# Replacing residues in a minibinder against shikimate kinase

The target is shikimate kinase from Candidatus Bathyarchaeota archaeon.

Target sequence: MDRRRAQRRYHVQCSIGCIGGYEALNIALYGFMGVGKTTTGKLLATRLNYEFIDMDTEIEKRMGMPISDVFRVHGEKKFRQIEAQLVEELSRRDRLVIACGGGAIADPDNAEALRGSAKMVYLTASIEEIIRRTSLDNSRPLLDVPNPTEVASSLLEKRKPVYLQYAEATVDTTGRTPDEIALTIMEELK

Starting binder sequence: SKEELLRLQAIAAAKHLDHVFKNGDASDQPDISREFLKMISMEQLEALIEVVKEFIEELEESDDDEDEEEAERFQEIYKIILIVRKERLEELNQ

Backbone model:
């Protein structure tokens, strides 16, 4: 009786609890700014013994400049191409926790490229918590000038269909610590 | 007057964009700034361009290192505004 030989021919499609060389070996944390992707991602990577990658930091490191300078020198189209190239590179790796830039997964092509190699985890927060965490609310409203809440809400609503379409898990971060969120992610992914 | 209101709105908008630039996440910051710039009228956008140019000129005349850093931020903001303006004008001409 050699059950090990038969079982070696079948890779089990497994949840996060089958870490150690099986399919879907990355975890992609995504969502709007202010939802705690980097802080939660570092803790999650430590708990899983995975490498942590922050996409925005990686792009700035590779380009040797802030992203705003990439836009200035090369334009937004070029920035999005670099972002997509990084997504493709990371999708070929394993054992990563990836903190995705908020704009990266708003592009369905990037989301599709990552979901083949990563468990896609959508982190959310109330719009009020996002404004508070990011300090976007810096002025009183003026008539006919959009306030920070209106701008953030409008952008989030435009992004939400793609964010939701690709979410394998959705975790609300409102009022929770990064450690609590990391543990919740592990439970949601099994 | 309408001109005075537009100028006050442009000053508030410039301060908002500077705040987003300083405090926004790298991947989200351009989209937040762009979304704001698409939500204001073209008249407000043109007034904003003039106010930001004035801010840059005033800040660049200063010897203060903090004003130089602020001028550099507004130069970057100004370029984003011009990109969005070009895109909006192209859409209007279709």
């Amino acid at each position: 009786m050699d059950r090990r030989r038969a079982q070696r021919r079948y890779h089990v499609q497994c949840s996060i609890g089958c870490i150690g060389g099986y399919e879907a070996l990355n975890i992609a944390l995504y969502g709007f700014m202010g939802v705690g992707k980097t802080t939660t991602g570092k803790l999650l990577a430590t708990r899983l013994n995975y490498e942590f990658i922050d996409m925005d930091t990686e792009i700035e490191k590779r380009m040797g400049m802030p992203i705003s300078d990439v836009f200035r020198v090369h334009g937004e189209k070029k920035f999005r191409q670099i972002e997509a190239q990084l997504v493709e590179e990371l999708s070929r790796r394993d054992r990563l926790v990836i903190a995705c830039g908020g704009g990266a997964i708003a592009d369905p092509d990037n989301a599709e490229a990552l979901r083949g190699s990563a468990k896609m985890v959508y982190l959310t927060a109330s719009i009020e918590e996002i404004i508070r965490r990011t300090s976007l609310d810096n002025s009183r409203p003026l008539l006919d000038v959009p306030n920070p809440t209106e701008v953030a809400s409008s952008l989030l609503e435009k992004r939400k269909p793609v964010y939701l379409q690709y979410a394998e898990a959705t975790v609300d971060t409102t009022g929770r610590t990064p450690d609590e969120i990391a543990l919740t992610i592990m439970e949601e992914l099994k | 007057s309408k001109e005075e209101l537009l100028r006050l709105q442009a000053i508030a908008a410039a301060k908002h964009l500077d705040h987003v630039f300083k405090n926004g996440d790298a991947s989200d910051q351009p989209d937040i700034s762009r979304e704001f710039l698409k939500m204001i009228s073209m008249e407000q956008l043109e007034a904003l361009i003039e106010v930001v140019k004035e801010f840059i000129e005033e800040l660049e005349e200063s010897d203060d290192d903090e004003d130089e850093e602020e001028a550099e931020r507004f130069q970057e903001i100004y370029k984003i505004i011009l990109i969005v303006r070009k895109e909006r004008l192209e859409e209007l001409n279709q």

All structures here are computer models, and every effect on binding is predicted from them rather than measured.

## Step 1: Gln29→Ile

As a result of Gln29→Ile, predicted affinity increases sharply over the starting design. Neither side chain at this position in binder helix 2 makes a lasting contact with the target. Elsewhere, binder Glu76 settles against target Phe71, while binder Phe36 leaves target Val145. These shifts do not explain so large a gain. The variant becomes the reference, the best design so far, on which the next replacement is made.

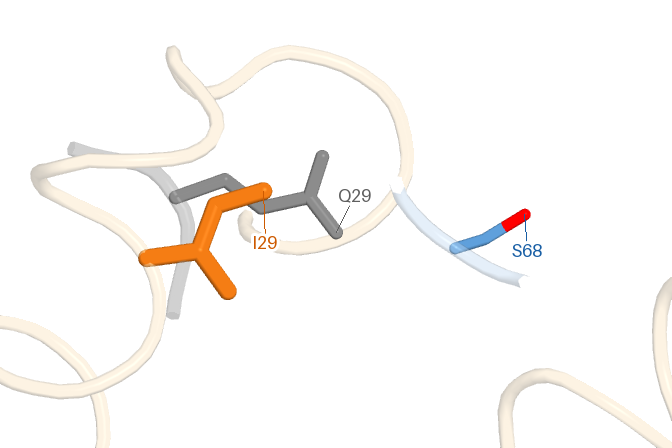
Binder Gln29→Ile, with the old side chain in gray, the new one in orange and target Ser68 in blue. Each close-up shows one of several predicted models, with close polar atoms joined by dashes; the text counts only contacts that most of the models share.

## Step 2: Ser27→Asp + Gln44→His

The Ser27→Asp + Gln44→His variant is predicted to bind less avidly than the reference. In helix 2, binder Ser27 hydrogen-bonds to target Arg80, Glu83 and the backbone of Gly103 and Ala104. Aspartate forms a salt bridge with Arg80 but brings negative charge near target Asp56 and Glu83. In helix 3, histidine loses the hydrogen bond from binder Gln44 to the backbone of target Asp144. Either change could be responsible, and neither is kept.

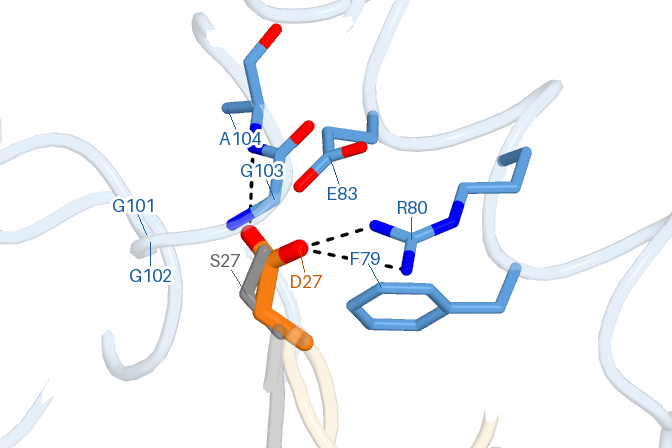
Binder Ser27→Asp among target Phe79, Arg80, Glu83, Gly103 and Ala104.

## Step 3: Asp31→Asn + Phe36→Met

Once Asp31→Asn + Phe36→Met is in the sequence, affinity is expected to be much lower. In the reference, binder Asp31 forms salt bridges with target Arg80 and Arg159, and binder Phe36 rests on target Pro146 and Val151. The variant cannot be placed reliably on the target, so its contacts are unknown. Helix 2 gives up both a charge and an aromatic ring, and either may matter.

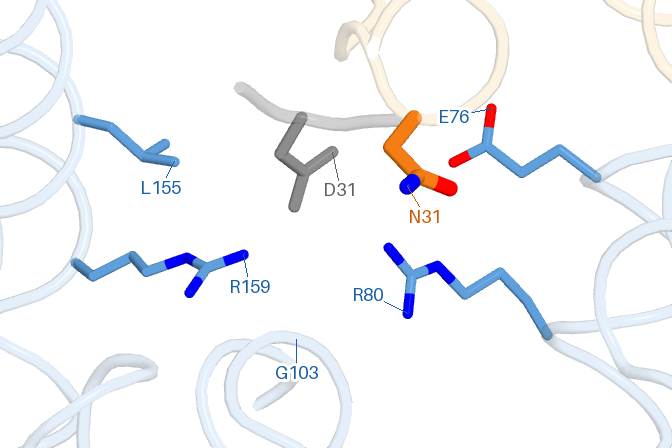
Binder Asp31→Asn, overlaid on the reference pose, near target Glu76, Arg80, Leu155 and Arg159.

## Step 4: Asp25→Tyr + Arg34→Phe

With Asp25→Tyr + Arg34→Phe, computed affinity decreases. In the binder loop, Tyr25 keeps aspartate's contact with target Met33 and reaches Thr134. In helix 2, binder Phe34 lies against target Glu76 but cannot form arginine's salt bridge to it. Binder Ser27 also loses hydrogen bonds to target Arg80, Glu83 and Gly103. The lost polar contacts may outweigh the new packing, though the replacements cannot be judged separately.

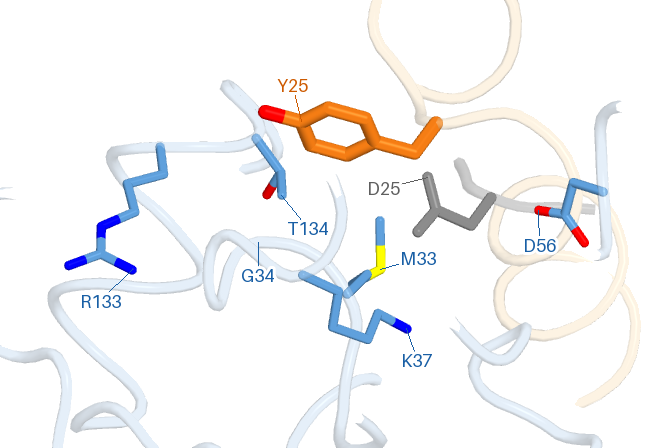
Binder Asp25→Tyr beside target Met33, Lys37, Asp56 and Thr134.

## Step 5: Pro30→Phe

The Pro30→Phe variant is predicted to bind far less avidly than the reference. Both side chains, early in binder helix 2, touch target Phe71 and Glu76. Nearby, however, binder Ala26 loses target Phe79, and binder Ser27 trades its bonds to target Arg80 for one to Asp56. Proline's compact, rigid ring may hold the start of the helix in a position that phenylalanine disturbs.

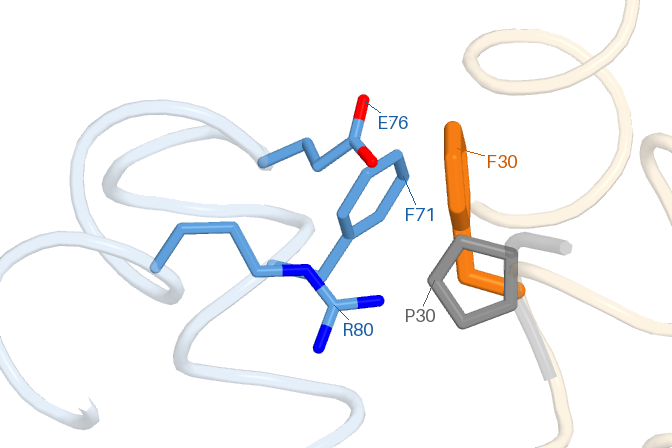
Binder Pro30→Phe with target Phe71, Glu76 and Arg80.

## Step 6: Glu35→Asp + Phe36→Val

Once Glu35→Asp + Phe36→Val is in place, modelled affinity is much lower. Binder Glu35 lies along target Val151 and Leu155, hydrogen-bonds to Ser154 and pairs with Lys158, while binder Phe36 covers target Pro146 and Val151. No trustworthy bound arrangement emerges for the variant. Both replacements shorten helix 2 side chains, so lost reach is a plausible cause at either position.

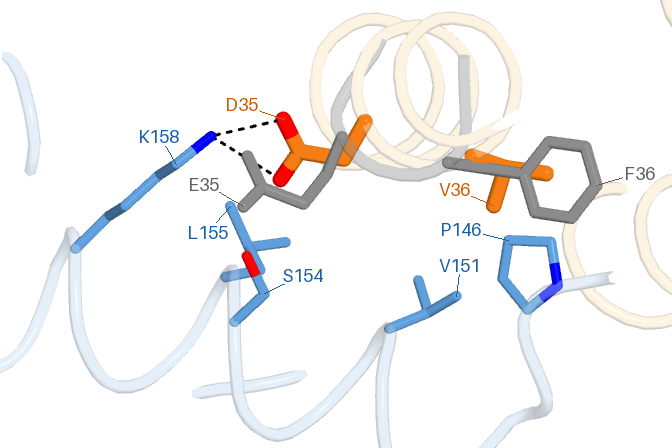
Binder Glu35→Asp + Phe36→Val facing target Pro146, Val151, Ser154, Leu155 and Lys158.

## Step 7: Ser27→Trp

As a result of Ser27→Trp, predicted affinity falls steeply. The small binder serine sits against target Gly101 and bonds to the backbone of Gly103 and Ala104. How the tryptophan variant would dock is uncertain. A site so close to the target's main chain probably has no room for an indole ring.

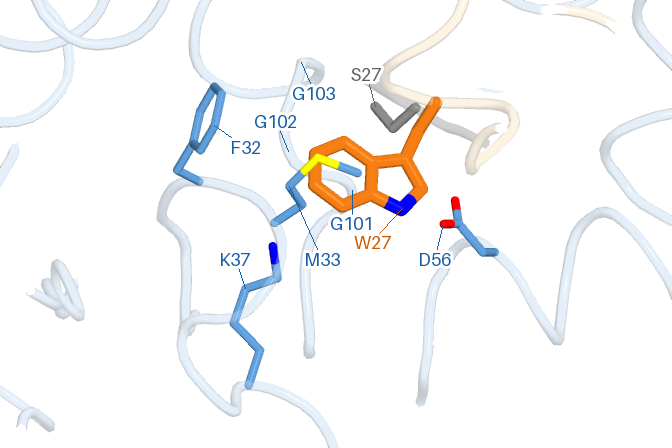
Binder Ser27→Trp near target Met33, Lys37, Asp56 and Gly101 to Gly103.

## Step 8: Met39→Tyr

The Met39→Tyr variant is expected to bind much less avidly than the reference. At the end of helix 2, binder Met39 spreads across target Pro146, Glu150 and Val151. Tyrosine retains only Pro146, and binder Gln44 loses its bond to target Asp144. A flexible methionine seems to follow this surface better than a flat ring does.

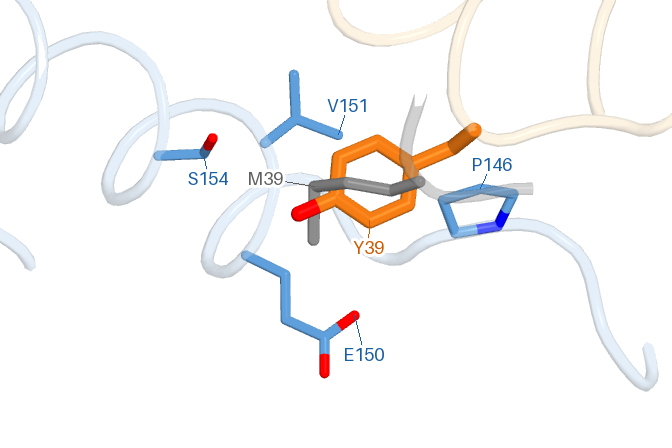
Binder Met39→Tyr with target Pro146, Glu150, Val151 and Ser154.

## Step 9: Glu35→Thr

Once Glu35→Thr is in the sequence, affinity is expected to be about unchanged, and the reference stays. Threonine still touches target Val151 but gives up the packing against Leu155, the hydrogen bond to Ser154 and the salt bridge to Lys158. Those contacts apparently add little net benefit, perhaps because water serves the polar groups just as well. This casts suspicion on Phe36→Val in step 6, although aspartate at binder position 35 could carry its own cost.

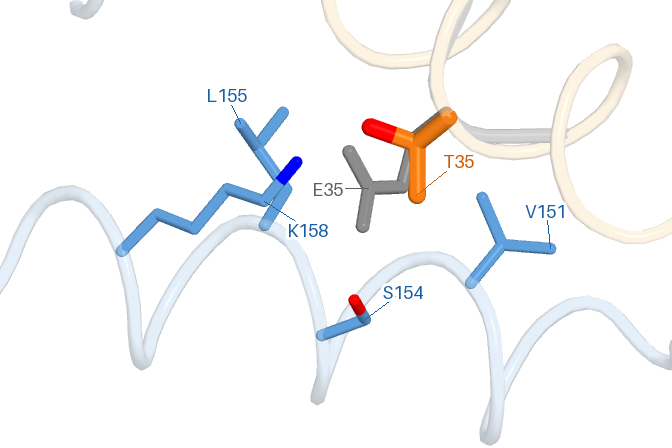
Binder Glu35→Thr opposite target Val151, Ser154, Leu155 and Lys158.

## Step 10: Lys15→Tyr + Asp28→Trp

Following Lys15→Tyr + Asp28→Trp, computed affinity decreases. In helix 1, binder Lys15 only grazes target Asn138, and tyrosine finds no stable partner. In helix 2, binder Asp28 bonds to the backbone of target Met33 and Gly103 and pairs with Arg159. Tryptophan exchanges these bonds for wider packing, including target Phe32 and Leu155. Binder His19 also lets go of target Ser135, Leu136 and Asn138. Bulk may be a poor substitute for aspartate's bonds, but neither replacement is tested alone.

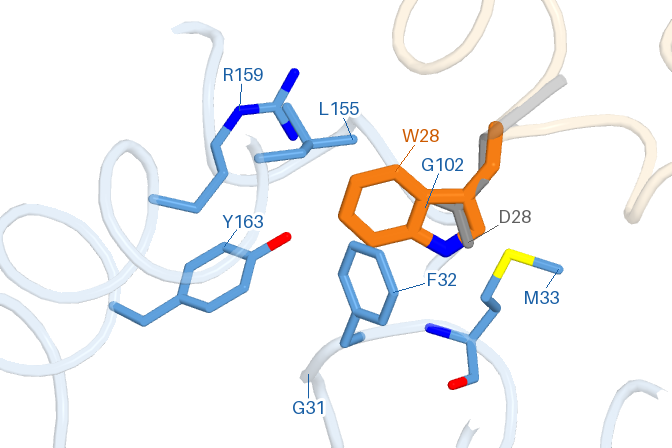
Binder Asp28→Trp among target Phe32, Met33, Gly102, Leu155 and Arg159.

## Step 11: Gln9→Phe + Arg34→Glu

The Gln9→Phe + Arg34→Glu variant is predicted to bind far less avidly than the reference. Binder Gln9, in helix 1, hydrogen-bonds to the backbone of target Leu143 and touches Val145, while binder Arg34 pairs with target Glu76. Phenylalanine's side chain cannot make that hydrogen bond, and glutamate could repel the target's Glu76. Both explanations remain tentative because the variant has no dependable modelled position.

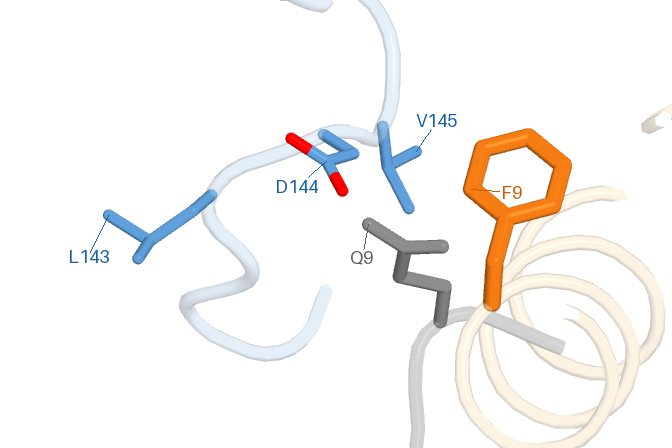
Binder Gln9→Phe beside target Leu143, Asp144 and Val145.

## Step 12: Asn23→Ser

With Asn23→Ser in the sequence, modelled affinity is lower. Binder Asn23, late in helix 1, only brushes target Met33 and Thr134, and serine makes no persistent contact. Binder Ile32 meanwhile gains contact with target Leu155. These small differences do not account for the decline.

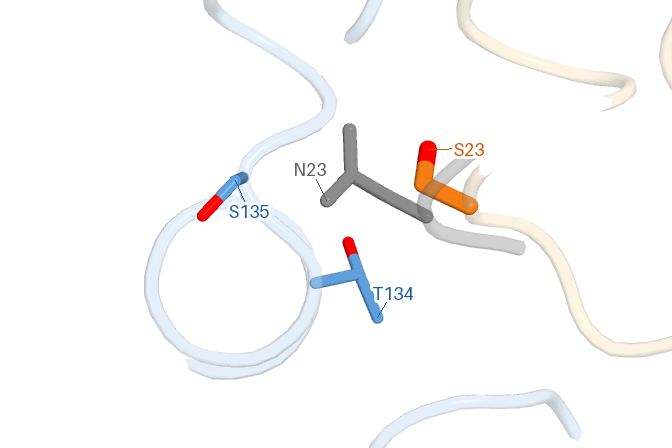
Binder Asn23→Ser near target Thr134 and Ser135.

## Step 13: Ser27→Leu

As a result of Ser27→Leu, predicted affinity drops sharply. Leucine lacks the hydroxyl with which binder Ser27 bonds to target Arg80 and Glu83, and the variant's placement is unreliable. Taken with the aspartate and tryptophan variants, this suggests a site that needs a small, uncharged, hydrogen-bonding side chain.

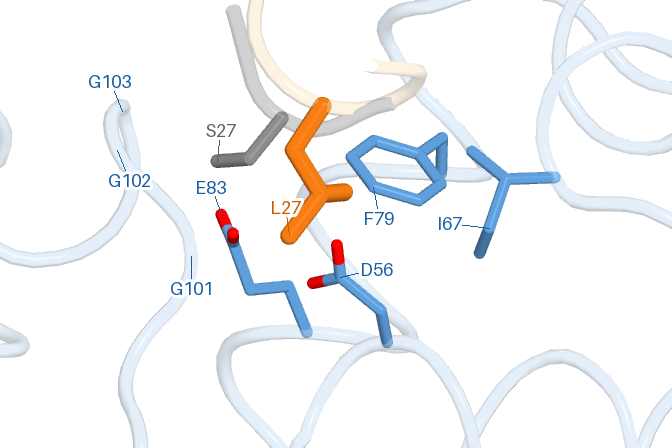
Binder Ser27→Leu among target Asp56, Ile67, Phe79, Glu83 and Gly101.

## Step 14: Ile32→Tyr

The Ile32→Tyr variant is predicted to bind more avidly than the reference, which so far carries only Gln29→Ile. In helix 2, binder Ile32 touches just target Phe32. Tyrosine instead reaches target Met33, Leu136, Val151 and Ala152, while binder Asp28 picks up the contact with target Phe32. The longer aromatic side chain probably fills a largely hydrophobic space that isoleucine leaves open. This variant becomes the reference.

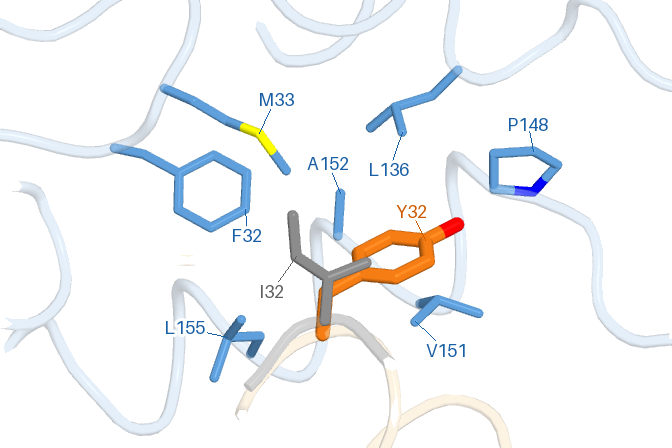
Binder Ile32→Tyr with target Phe32, Met33, Leu136, Val151 and Ala152.

## Step 15: Asp31→Trp

Once Asp31→Trp is in the sequence, affinity is expected to be far lower. Tryptophan removes a negative charge near target Glu76 and lies against that residue, Arg80 and Leu155, but forfeits the salt bridge to target Arg159. Binder Ala26 also loses target Phe71 and Phe79, and binder Ser27 loses its backbone bond to target Arg80. Lost charge would fit step 3 as well, and here bulk may add to the cost.

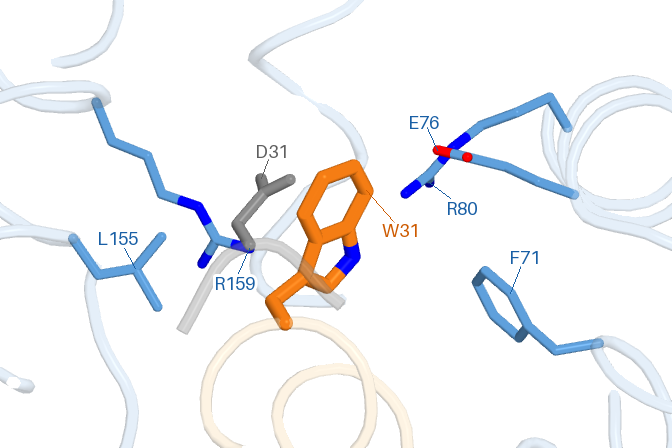
Binder Asp31→Trp among target Glu76, Arg80, Leu155 and Arg159.

## Step 16: Asp28→Glu

After Asp28→Glu, computed affinity holds roughly level. Glutamate preserves the salt bridge to target Arg159 and the hydrogen bond to the Met33 backbone. It loses target Phe32 and Gly103 but touches Gly102. Alongside step 10, this suggests that an acidic group matters more here than its exact reach. The reference keeps aspartate.

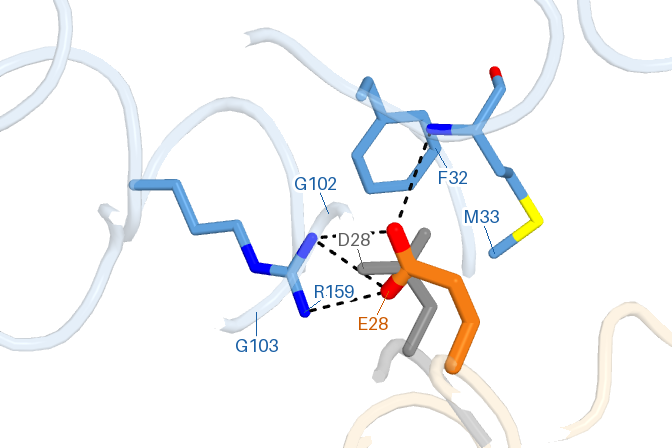
Binder Asp28→Glu with target Phe32, Met33, Gly102, Gly103 and Arg159.

## Step 17: Gln9→Arg

The Gln9→Arg variant is predicted to bind about as well as the reference. In this reference, binder Gln9 simply rests against target Val145. Arginine adds a hydrogen bond to the backbone of target Leu143 and a salt bridge to Asp144, while binder Gln44 loses its own bond to Asp144. The gains and the loss may cancel, and the replacement is not carried forward.

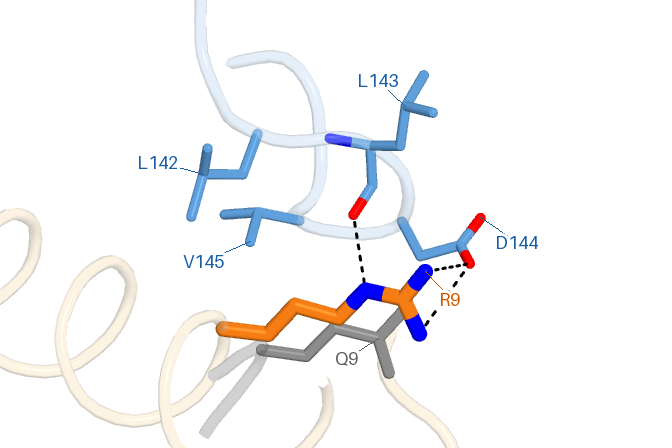
Binder Gln9→Arg along target Leu142, Leu143, Asp144 and Val145.

## Step 18: Glu72→Lys + Glu76→Ala

Once Glu72→Lys + Glu76→Ala is in binder helix 4, predicted affinity is higher. Binder Glu72 forms a salt bridge with target Arg72, whereas lysine puts a like charge there. Binder Ala76 keeps glutamate's contacts with target Phe71 and Arg72. These local changes do not explain the gain.

Elsewhere, binder Phe21 meets target Phe71 as binder Ala26 leaves it and gains a backbone bond to target Asp56. Binder Lys38 is no longer close to target Lys158, though binder Asp25 now approaches the like charge of target Asp56. The binder may be better seated overall, but neither replacement can take sole credit. Both are kept.

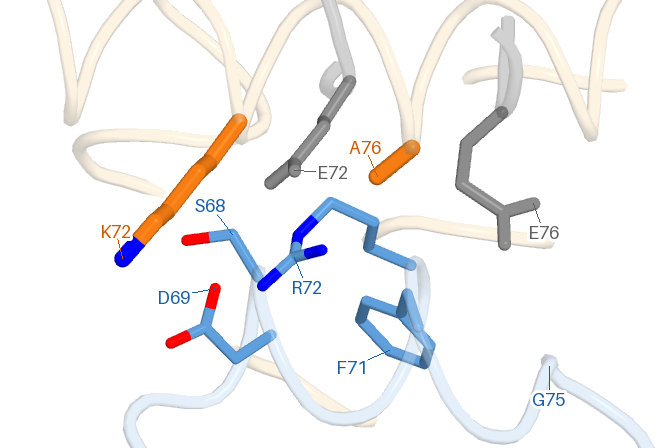
Binder Glu72→Lys + Glu76→Ala near target Ser68, Asp69, Phe71 and Arg72.

## Gln29→Ile + Ile32→Tyr + Glu72→Lys + Glu76→Ala

The best design of the series combines these four replacements. It is predicted to bind far better than the starting design, and its interface is modelled with confidence.

Final binder sequence: SKEELLRLQAIAAAKHLDHVFKNGDASDIPDYSREFLKMISMEQLEALIEVVKEFIEELEESDDDEDEEEAKRFQAIYKIILIVRKERLEELNQ

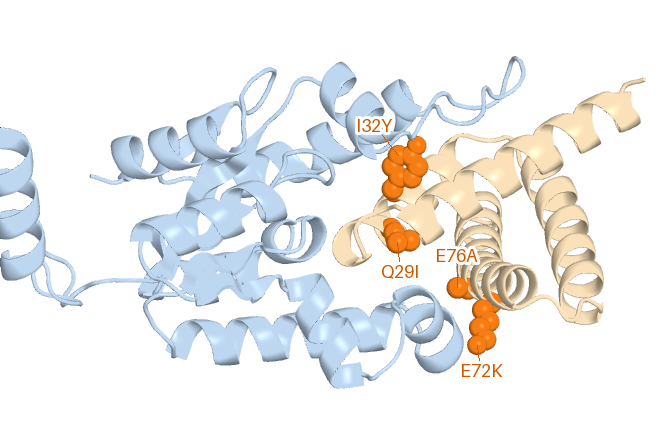
The final complex, with the target in pale blue, the binder in pale orange and the side chains that differ from the start as orange spheres.

## What this target wants from a binder

The predictions favor an interface carried by binder helix 2, beginning with a closely fitted polar section. Small Ser27 bonds to target Arg80, Glu83 and the backbone around Gly103, with compact Pro30 nearby. Either aspartate or glutamate at binder position 28 pairs with target Arg159, and binder Asp31 engages target Arg80 and Arg159. Isoleucine is strongly preferred to glutamine at binder position 29. It touches target Phe71 in the final model, although its benefit appears before that contact does.

Farther along the helix, the predictions favor hydrophobic packing: tyrosine at binder position 32, flexible methionine at 39 and probably phenylalanine at 36, all around target Val151. In binder helix 4, Lys72 and Ala76 together are preferred to the glutamates. Binder positions 9 and 35 have some freedom, accepting arginine and threonine respectively without predicted gain.

The models argue against bulky side chains at binder positions 27, 30 and 31, tyrosine at 39 and serine at 23. Paired replacements also suggest caution about removing the charge at binder position 28 or 34. An extra salt bridge or wider packing does not by itself raise predicted affinity, so each replacement is best judged together with what happens to the contacts around it.